Interviewer: What is the starting design, and how does it sit on its target?

The target, a PLAT domain-containing protein from Pseudomonadota: MHKQNKTNVFATSLLALMVLNTADADEVQILAADVENSGGNRWSVNVTLQHDDTGWDHYADNWRVVDGEGSTLGERVLLHPHVDEQPFTRGLGGVVVPEGMTMVYIEAHDSVHGWTPKRLDVDLSKATGGRLRVEAE

The starting nanobody: QVQLVESGGGVVQPGRSLRLSCAASGFTVGDAGMGWYRQAPGKQRELVAYIYEGGGMTRYADSVKGRFTISRDNSKNTMYLQMNSLKPEDTAVYYCARDTEGDDPSYYWGQGTQVTVSS

The two are predicted to dock like this:
């Protein structure tokens, strides 16, 4: 009576091809947006970011709300680095979204690499009671 | 309610000095981090100088180090920017700002004061 081997094998050799679409470790990640209608076509926007801020030489220094054509609807300057406060949330009030527009986008900026190509899509038509939370993933 | 009012801007020749003031109300200047930012036409606002709450550690943009000094006077609830050796590249609208606390979506800017350096 002899146990048979089953040997093989595998896959491990191609592990080196791993995750090619992973964001750069330095890229600002937009984790969430919380939006609330503040009357008419005006919105309050709170954006949660994650970035390995190292100090004034390299940090997340802006985020913005843009329309589908890339025009800025509102810009939030981030006034200082957040080395220890990660993730962090900062808000912008009074963002005017033109009548009839329901899709807006959050973009983030870092002081070295500029605006990141990844954005967070916010469909305002999904707001309930004038409020909506959108998370990345 | 928080208000920030800048003053002290003007038109000056290269090499001269200006002192900007940011009068604050609705909070105590030393209890919040604050900064001076500037915006030239067609550019984003950029950091000029920042002063931390409490002990008052400071940070400057490389383009102004050694020429500009941020400070505050807590008894007058006012932040200052002393600008020496002004250059044409310093031409911009200068804003003071304070960040928000917690979930408050508002953050506070003054209306800006124009600084123009021309020969």
């Amino acid at each position: 009576m002899h146990k048979q081997n089953k040997t093989n094998v595998f896959a491990t050799s191609l592990l080196a091809l791993m995750v090619l679409n992973t964001a750069d470790a330095d890229e600002v990640q937009i984790l969430a947006a919380d939006v609330e209608n503040s009357g008419g076509n005006r919105w309050s926007v709170n954006v949660t970011l994650q970035h390995d801020d190292t100090g004034w030489d390299h940090y997340a220094d802006n985020w913005r709300v843009v329309d589908g054509e890339g025009s800025t609807l509102g810009e939030r300057v981030l006034l200082h680095p957040h080395v220890d406060e990660q993730p962090f949330t900062r808000g912008l009030g009074g963002v005017v979204v033109p009548e009839g527009m329901t899709m807006v986008y959050i973009e983030a900026h870092d002081s070295v690499h500029g605006w990141t190509p990844k954005r967070l899509d916010v469909d305002l038509s999904k707001a309930t009671g004038g409020r909506l939370r959108v998370e990345a993933e | 309610q928080v208000q920030l009012v800048e003053s002290g801007g003007g038109v000056v020749q290269p090499g001269r000095s200006l002192r900007l003031s940011c009068a604050a109300s609705g909070f105590t200047v030393g209890d919040a981090g604050m900064g001076w930012y500037r915006q030239a036409p067609g550019k984003q606002r950029e950091l000029v100088a920042y002063i931390y709450e409490g002990g008052g550690m400071t940070r400057y943009a490389d383009s102004v180090k050694g020429r500009f000094t941020i400070s505050r006077d807590n008894s007058k609830n006012t932040m200052y920017l002393q600008m020496n050796s002004l250059k044409p590249e310093d031409t911009a609208v200068y804003y003071c700002a304070r960040d928000t606390e917690g979930d408050d979506p508002s953050y506070y800017w003054g209306q800006g004061t124009q600084v123009t350096v021309s020969s």

Designer: Structures and outcomes here are computed, with each variant ranked on its predicted interface. Numbering is sequential along each chain, with no antibody scheme.

The binder's Leu47, Tyr50, Tyr52 and Arg59 gather around target loop residue Trp56, and Arg59 forms a salt bridge with target Asp57. The target's Leu79 meets binder Tyr37, Tyr50, Ala97, Asp99, Tyr107 and Trp109. CDR3 also reaches the target's strands at Arg76, Val77 and Gly91.

Interviewer: Tyr50 in CDR2 lies against target Trp56, Leu79 and His80. What does Tyr50Asn do?

Designer: It ranks lower than the start, and no reliable pose emerges. Asparagine is probably too small and polar to bridge those side chains.

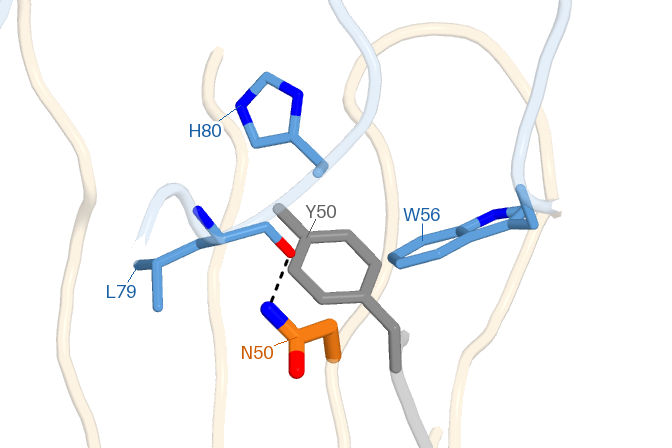
Tyr50Asn beside target Trp56, Leu79 and His80, with the old side chain gray, the new one orange and target residues blue. Throughout, dashed lines are the polar contacts of just the one model drawn; only those that persist from model to model count as bonds in the text.

Interviewer: What about Asp99Phe with Tyr107Gln in CDR3? Both original residues touch target Leu79, and the tyrosine also contacts Arg76 and hydrogen-bonds to Val77's backbone.

Designer: The pair scores below the start. Its placement is uncertain, and either the added ring or the lost one could be responsible.

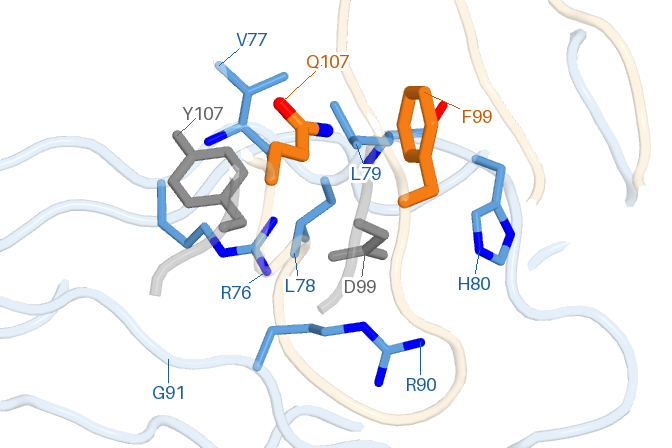
Asp99Phe and Tyr107Gln laid onto the earlier pose, near target Arg76, Val77, Leu79 and His80.

Interviewer: And Gly55Ser with Pro105Leu? Gly55 in CDR2 has no steady contact, while Pro105 in CDR3 rests on target Gly91 and Leu92.

Designer: This variant ranks higher and becomes the current lead, carrying both mutations. Leu105 lies against target Thr89 and Arg90, and its backbone hydrogen-bonds to Arg76 and to Gly91's backbone. Ser55 makes no steady contact, so leucine seems the likelier contributor.

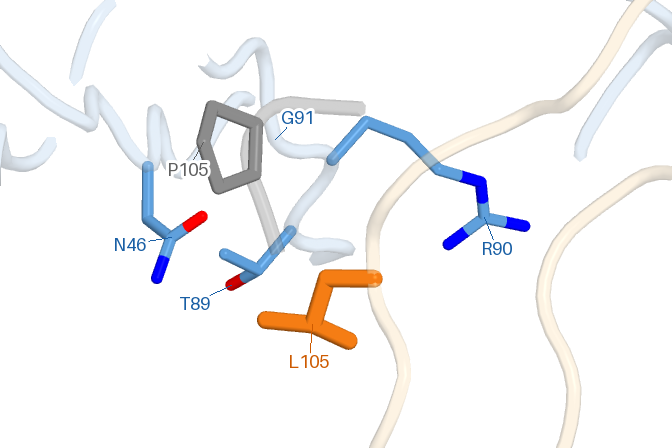
Pro105Leu, with the old binder laid onto the new pose, near target Asn46, Thr89, Arg90 and Gly91.

Interviewer: Binder Arg98 only grazes target Leu79, whereas Tyr107 covers Arg76, Val77 and Leu79. How does Arg98Tyr with Tyr107Trp fare?

Designer: It scores far below the current lead, with no dependable pose. The bulky rings may crowd CDR3, though their effects can't be separated.

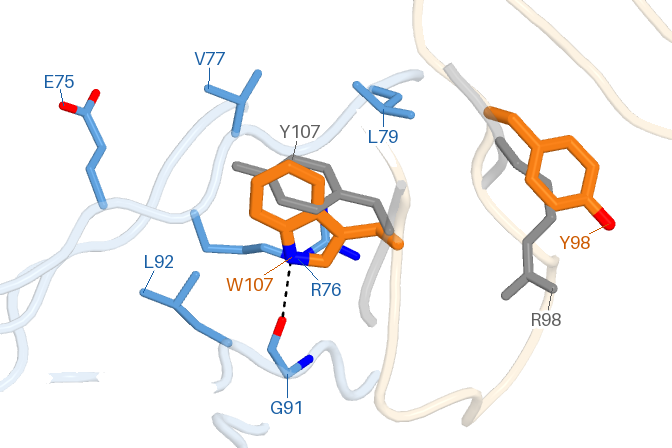
Arg98Tyr and Tyr107Trp near target Arg76, Val77 and Leu79.

Interviewer: In the current lead, Asp99 touches target Leu79 and hydrogen-bonds to His80, and Tyr50 meets both plus Trp56. What about Tyr50Phe with Asp99Lys?

Designer: That is predicted to be severely damaging, and the contacts are unresolved. Phenylalanine keeps the ring, so I suspect the charge reversal more, but the missing hydroxyl could matter too.

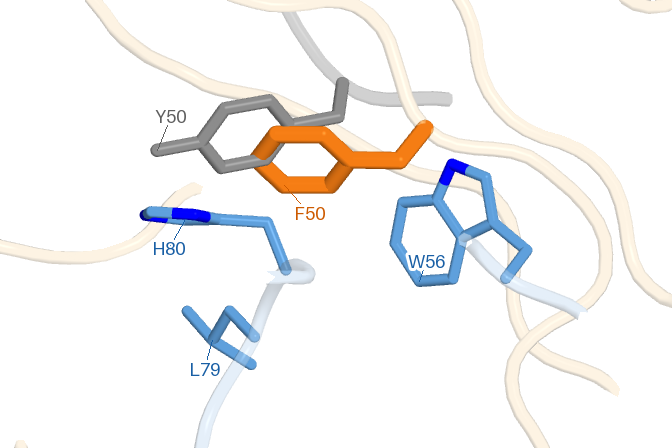
Tyr50Phe beside target Trp56, Leu79 and His80.

Interviewer: Arg59Trp with Asp99Leu changes a CDR2 residue resting on target Trp56, along with that partner of His80. What happens?

Designer: The variant ranks far lower and can't be placed reliably. Leucine is close to aspartate in size but can't make its side-chain hydrogen bond, and tryptophan may fit poorly beside target Trp56.

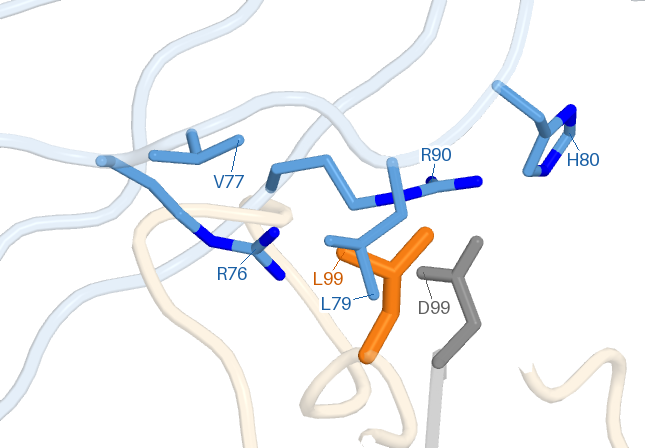
Asp99Leu laid onto the earlier pose, near target Arg76, Leu79, His80 and Arg90.

Interviewer: Take Leu105Pro with Ser106Pro. Leu105 lies along target Thr89 to Gly91, and Ser106 just brushes Arg76, Gly91 and Leu92.

Designer: Together they score far below the current lead, without a trustworthy pose. Consecutive prolines restrict the backbone and may keep CDR3 from following the target strand.

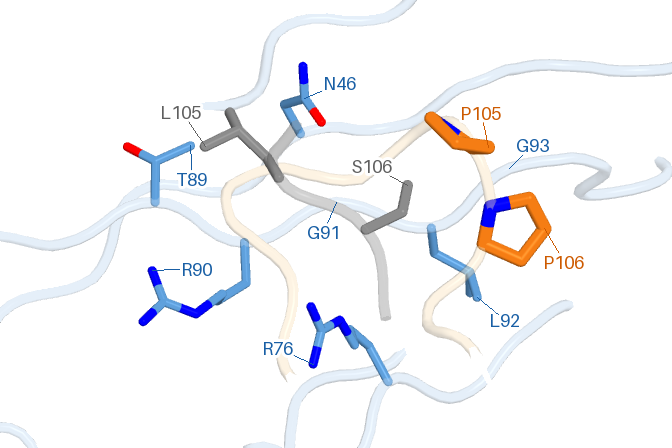
Leu105Pro and Ser106Pro laid onto the earlier pose, near target Arg76, Thr89, Arg90 and Gly91.

Interviewer: And Leu105Gln with Tyr107Trp, replacing the leucine on target Thr89 and Arg90 and the tyrosine on Arg76, Val77 and Leu79?

Designer: The predicted damage is large, and the binding geometry is unclear. Both variants containing Trp107 fare badly, which hints at excess bulk, but neither isolates it.

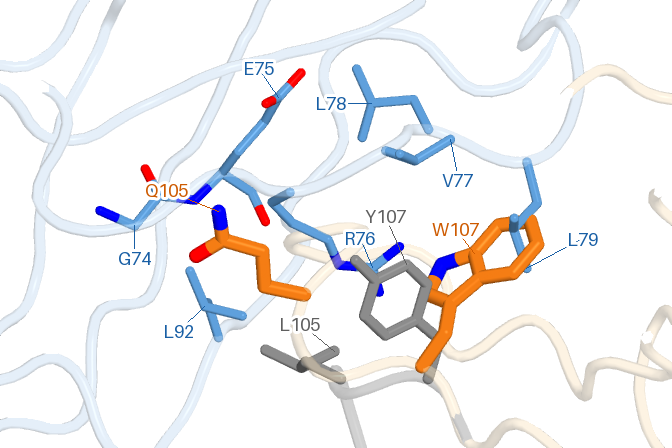
Leu105Gln and Tyr107Trp laid onto the earlier pose, near target Arg76, Val77, Leu79 and Leu92.

Interviewer: Asp99Trp with Ser106Asn alters the contact with target Leu79 and His80, plus serine's light touch near Gly91. Where does it rank?

Designer: Far lower, with no settled pose. A large indole plausibly can't occupy the aspartate's place, although the asparagine may contribute.

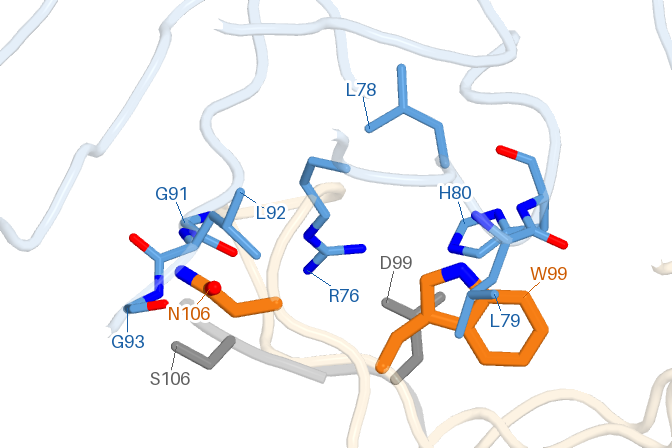
Asp99Trp and Ser106Asn laid onto the earlier pose, near target Arg76, Leu79, His80 and Gly91.

Interviewer: In the current lead, CDR2's Tyr52 only skims target Trp56 and Pro81. What does Tyr52Asn do?

Designer: It is predicted to be tolerated, ranking about level, so the current lead keeps tyrosine. Asn52 has no steady contact, binder Tyr50 loses its packing on target Leu79, and Leu105 loses target Thr89. The ring at 52 appears dispensable here.

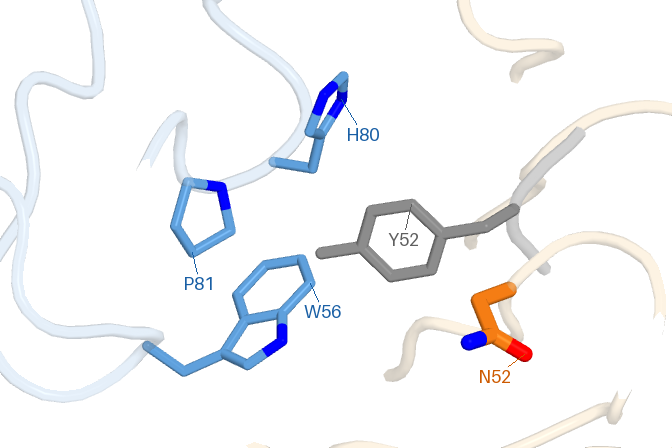
Tyr52Asn near target Trp56, His80 and Pro81.

Interviewer: What about Asp99Glu alone, at the position touching target Leu79 and bonding to His80?

Designer: It scores far below the current lead and yields no reliable pose. The charge is unchanged and the side chain is just one carbon longer, so reach and geometry probably matter. That fits all the paired variants that replace Asp99.

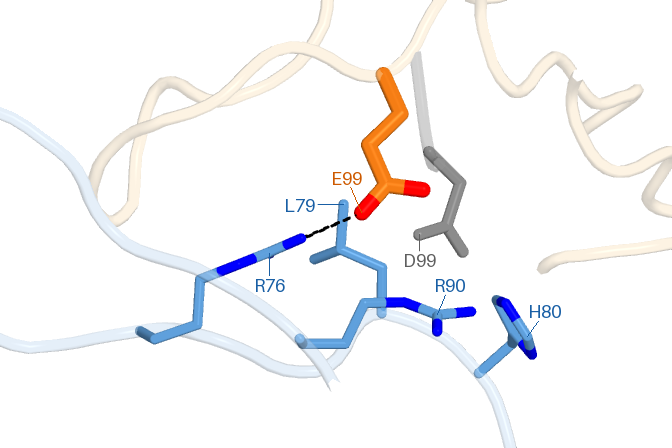
Asp99Glu near target Arg76, Leu79, His80 and Arg90.

Interviewer: And Leu105Pro alone, replacing the side chain against target Thr89 and Arg90?

Designer: It ranks lower. Proline keeps the backbone hydrogen bonds to target Arg76 and Gly91 and still meets Arg90, but misses Thr89. Since binder Ser55 stays, this isolates a benefit from leucine, perhaps a fuller fit along the strand. The larger drop with two prolines suggests that Ser106Pro adds harm.

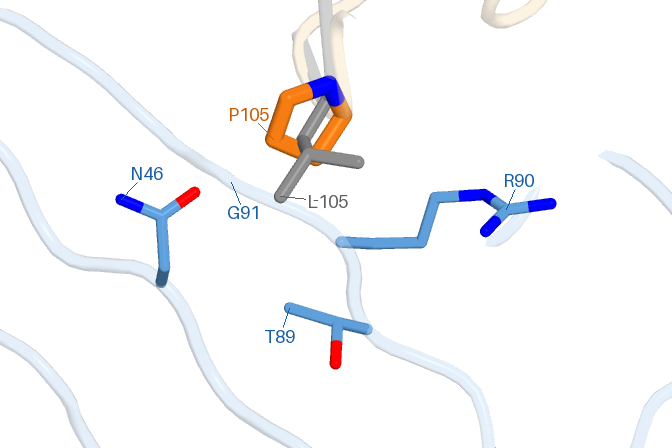
Leu105Pro near target Asn46, Thr89, Arg90 and Gly91.

Interviewer: Tyr107 sits against target Arg76, Val77 and Leu79 and hydrogen-bonds to Val77's backbone. How does Tyr107Ser fare?

Designer: It ranks far higher and becomes the current lead. Serine only grazes those residues, and binder Trp109 loses its contact with target Leu79, so the contacts don't explain the gain. A small side chain might let CDR3 settle with less strain, which would fit the poor showing of the Trp107 variants.

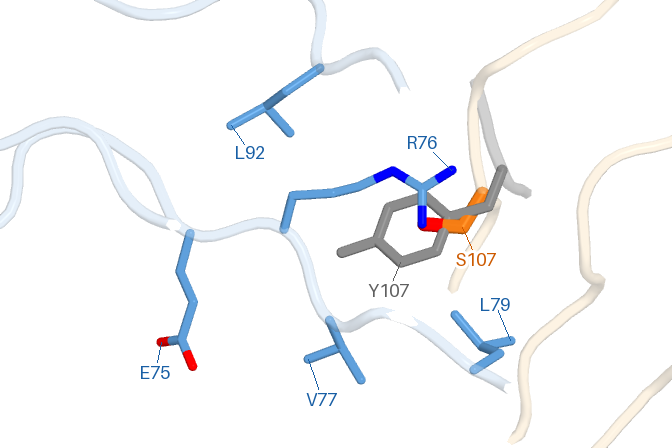
Tyr107Ser near target Arg76, Val77 and Leu79.

Interviewer: In CDR3, Thr100 leans on target Arg90, and Leu105 on Thr89 and Arg90. What about Thr100Asp with Leu105Ala?

Designer: The pair is predicted to be strongly damaging. Asp100 forms salt bridges with target Arg76 and Arg90. In the framework, Gln44 gains target His109 and Trp115, and Arg45 gains target Val77. However, Ala105 merely brushes target Gly91, without leucine's packing or backbone bonds, and Tyr50 loses target Leu79. Those losses may outweigh the new contacts, though neither mutation is isolated.

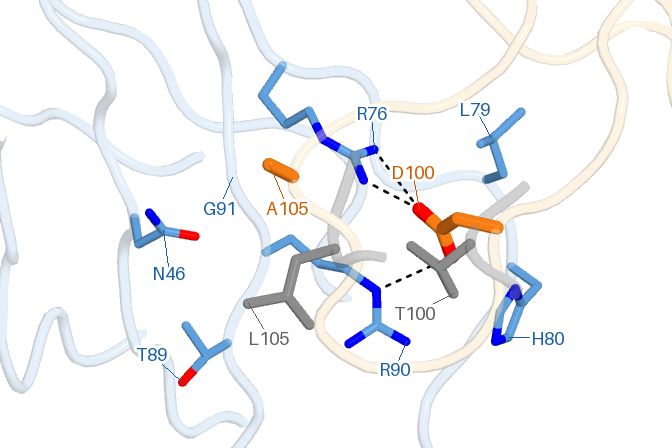
Thr100Asp and Leu105Ala near target Arg76, Thr89, Arg90 and Gly91.

Interviewer: And Thr100Ser with Glu101Val? Thr100 touches target Arg90, while its neighbor Glu101 has no steady contact.

Designer: This variant scores above the current lead, and both mutations are kept. Ser100 stays against target Arg90 and adds a hydrogen bond to it, while Val101 makes no steady contact. The bond may help, but so might the change in loop shape or charge from valine.

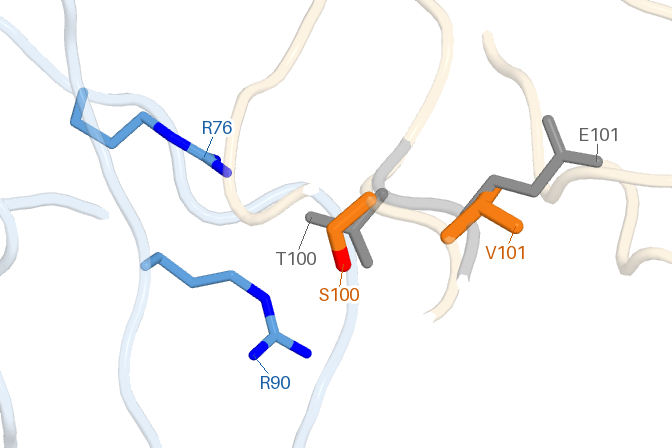
Thr100Ser and Glu101Val near target Arg76 and Arg90.

Interviewer: Which design ranks highest overall?

Designer: The one carrying Gly55Ser, Thr100Ser, Glu101Val, Pro105Leu and Tyr107Ser. It ranks far above the start, with a confidently predicted interface.

Its sequence: QVQLVESGGGVVQPGRSLRLSCAASGFTVGDAGMGWYRQAPGKQRELVAYIYEGSGMTRYADSVKGRFTISRDNSKNTMYLQMNSLKPEDTAVYYCARDSVGDDLSSYWGQGTQVTVSS

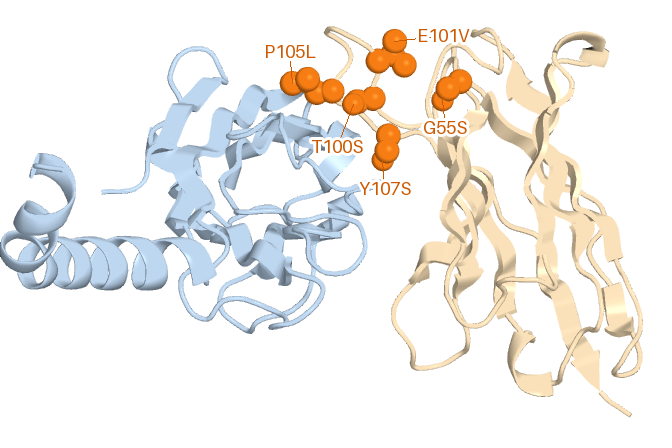
The final complex, with the target pale blue, the binder pale orange and side chains that differ from the start as orange spheres.

Interviewer: What does this target want from a binder?

Designer: The predictions favor aromatic and nonpolar cover for the target's Trp56 and Leu79. Binder Tyr50 spans both, Leu47 meets Trp56, and Tyr37 lies on Leu79 and bonds to its backbone. Around them, binder Arg59 pairs with target Asp57, and Trp109 covers target Val77.

In CDR3, they favor a short acid, aspartate, at 99 for target His80, and leucine at 105 along the target's Thr89 to Gly91 strand. Small serine is strongly preferred to tyrosine at 107. Serine at 100 suits target Arg90, at least alongside binder Val101.

They argue against shrinking Tyr50 to asparagine, replacing Asp99 even with glutamate, putting proline at 105 and probably 106, or placing a bulky ring at 107. Extra contacts, even salt bridges, don't guarantee better predicted binding.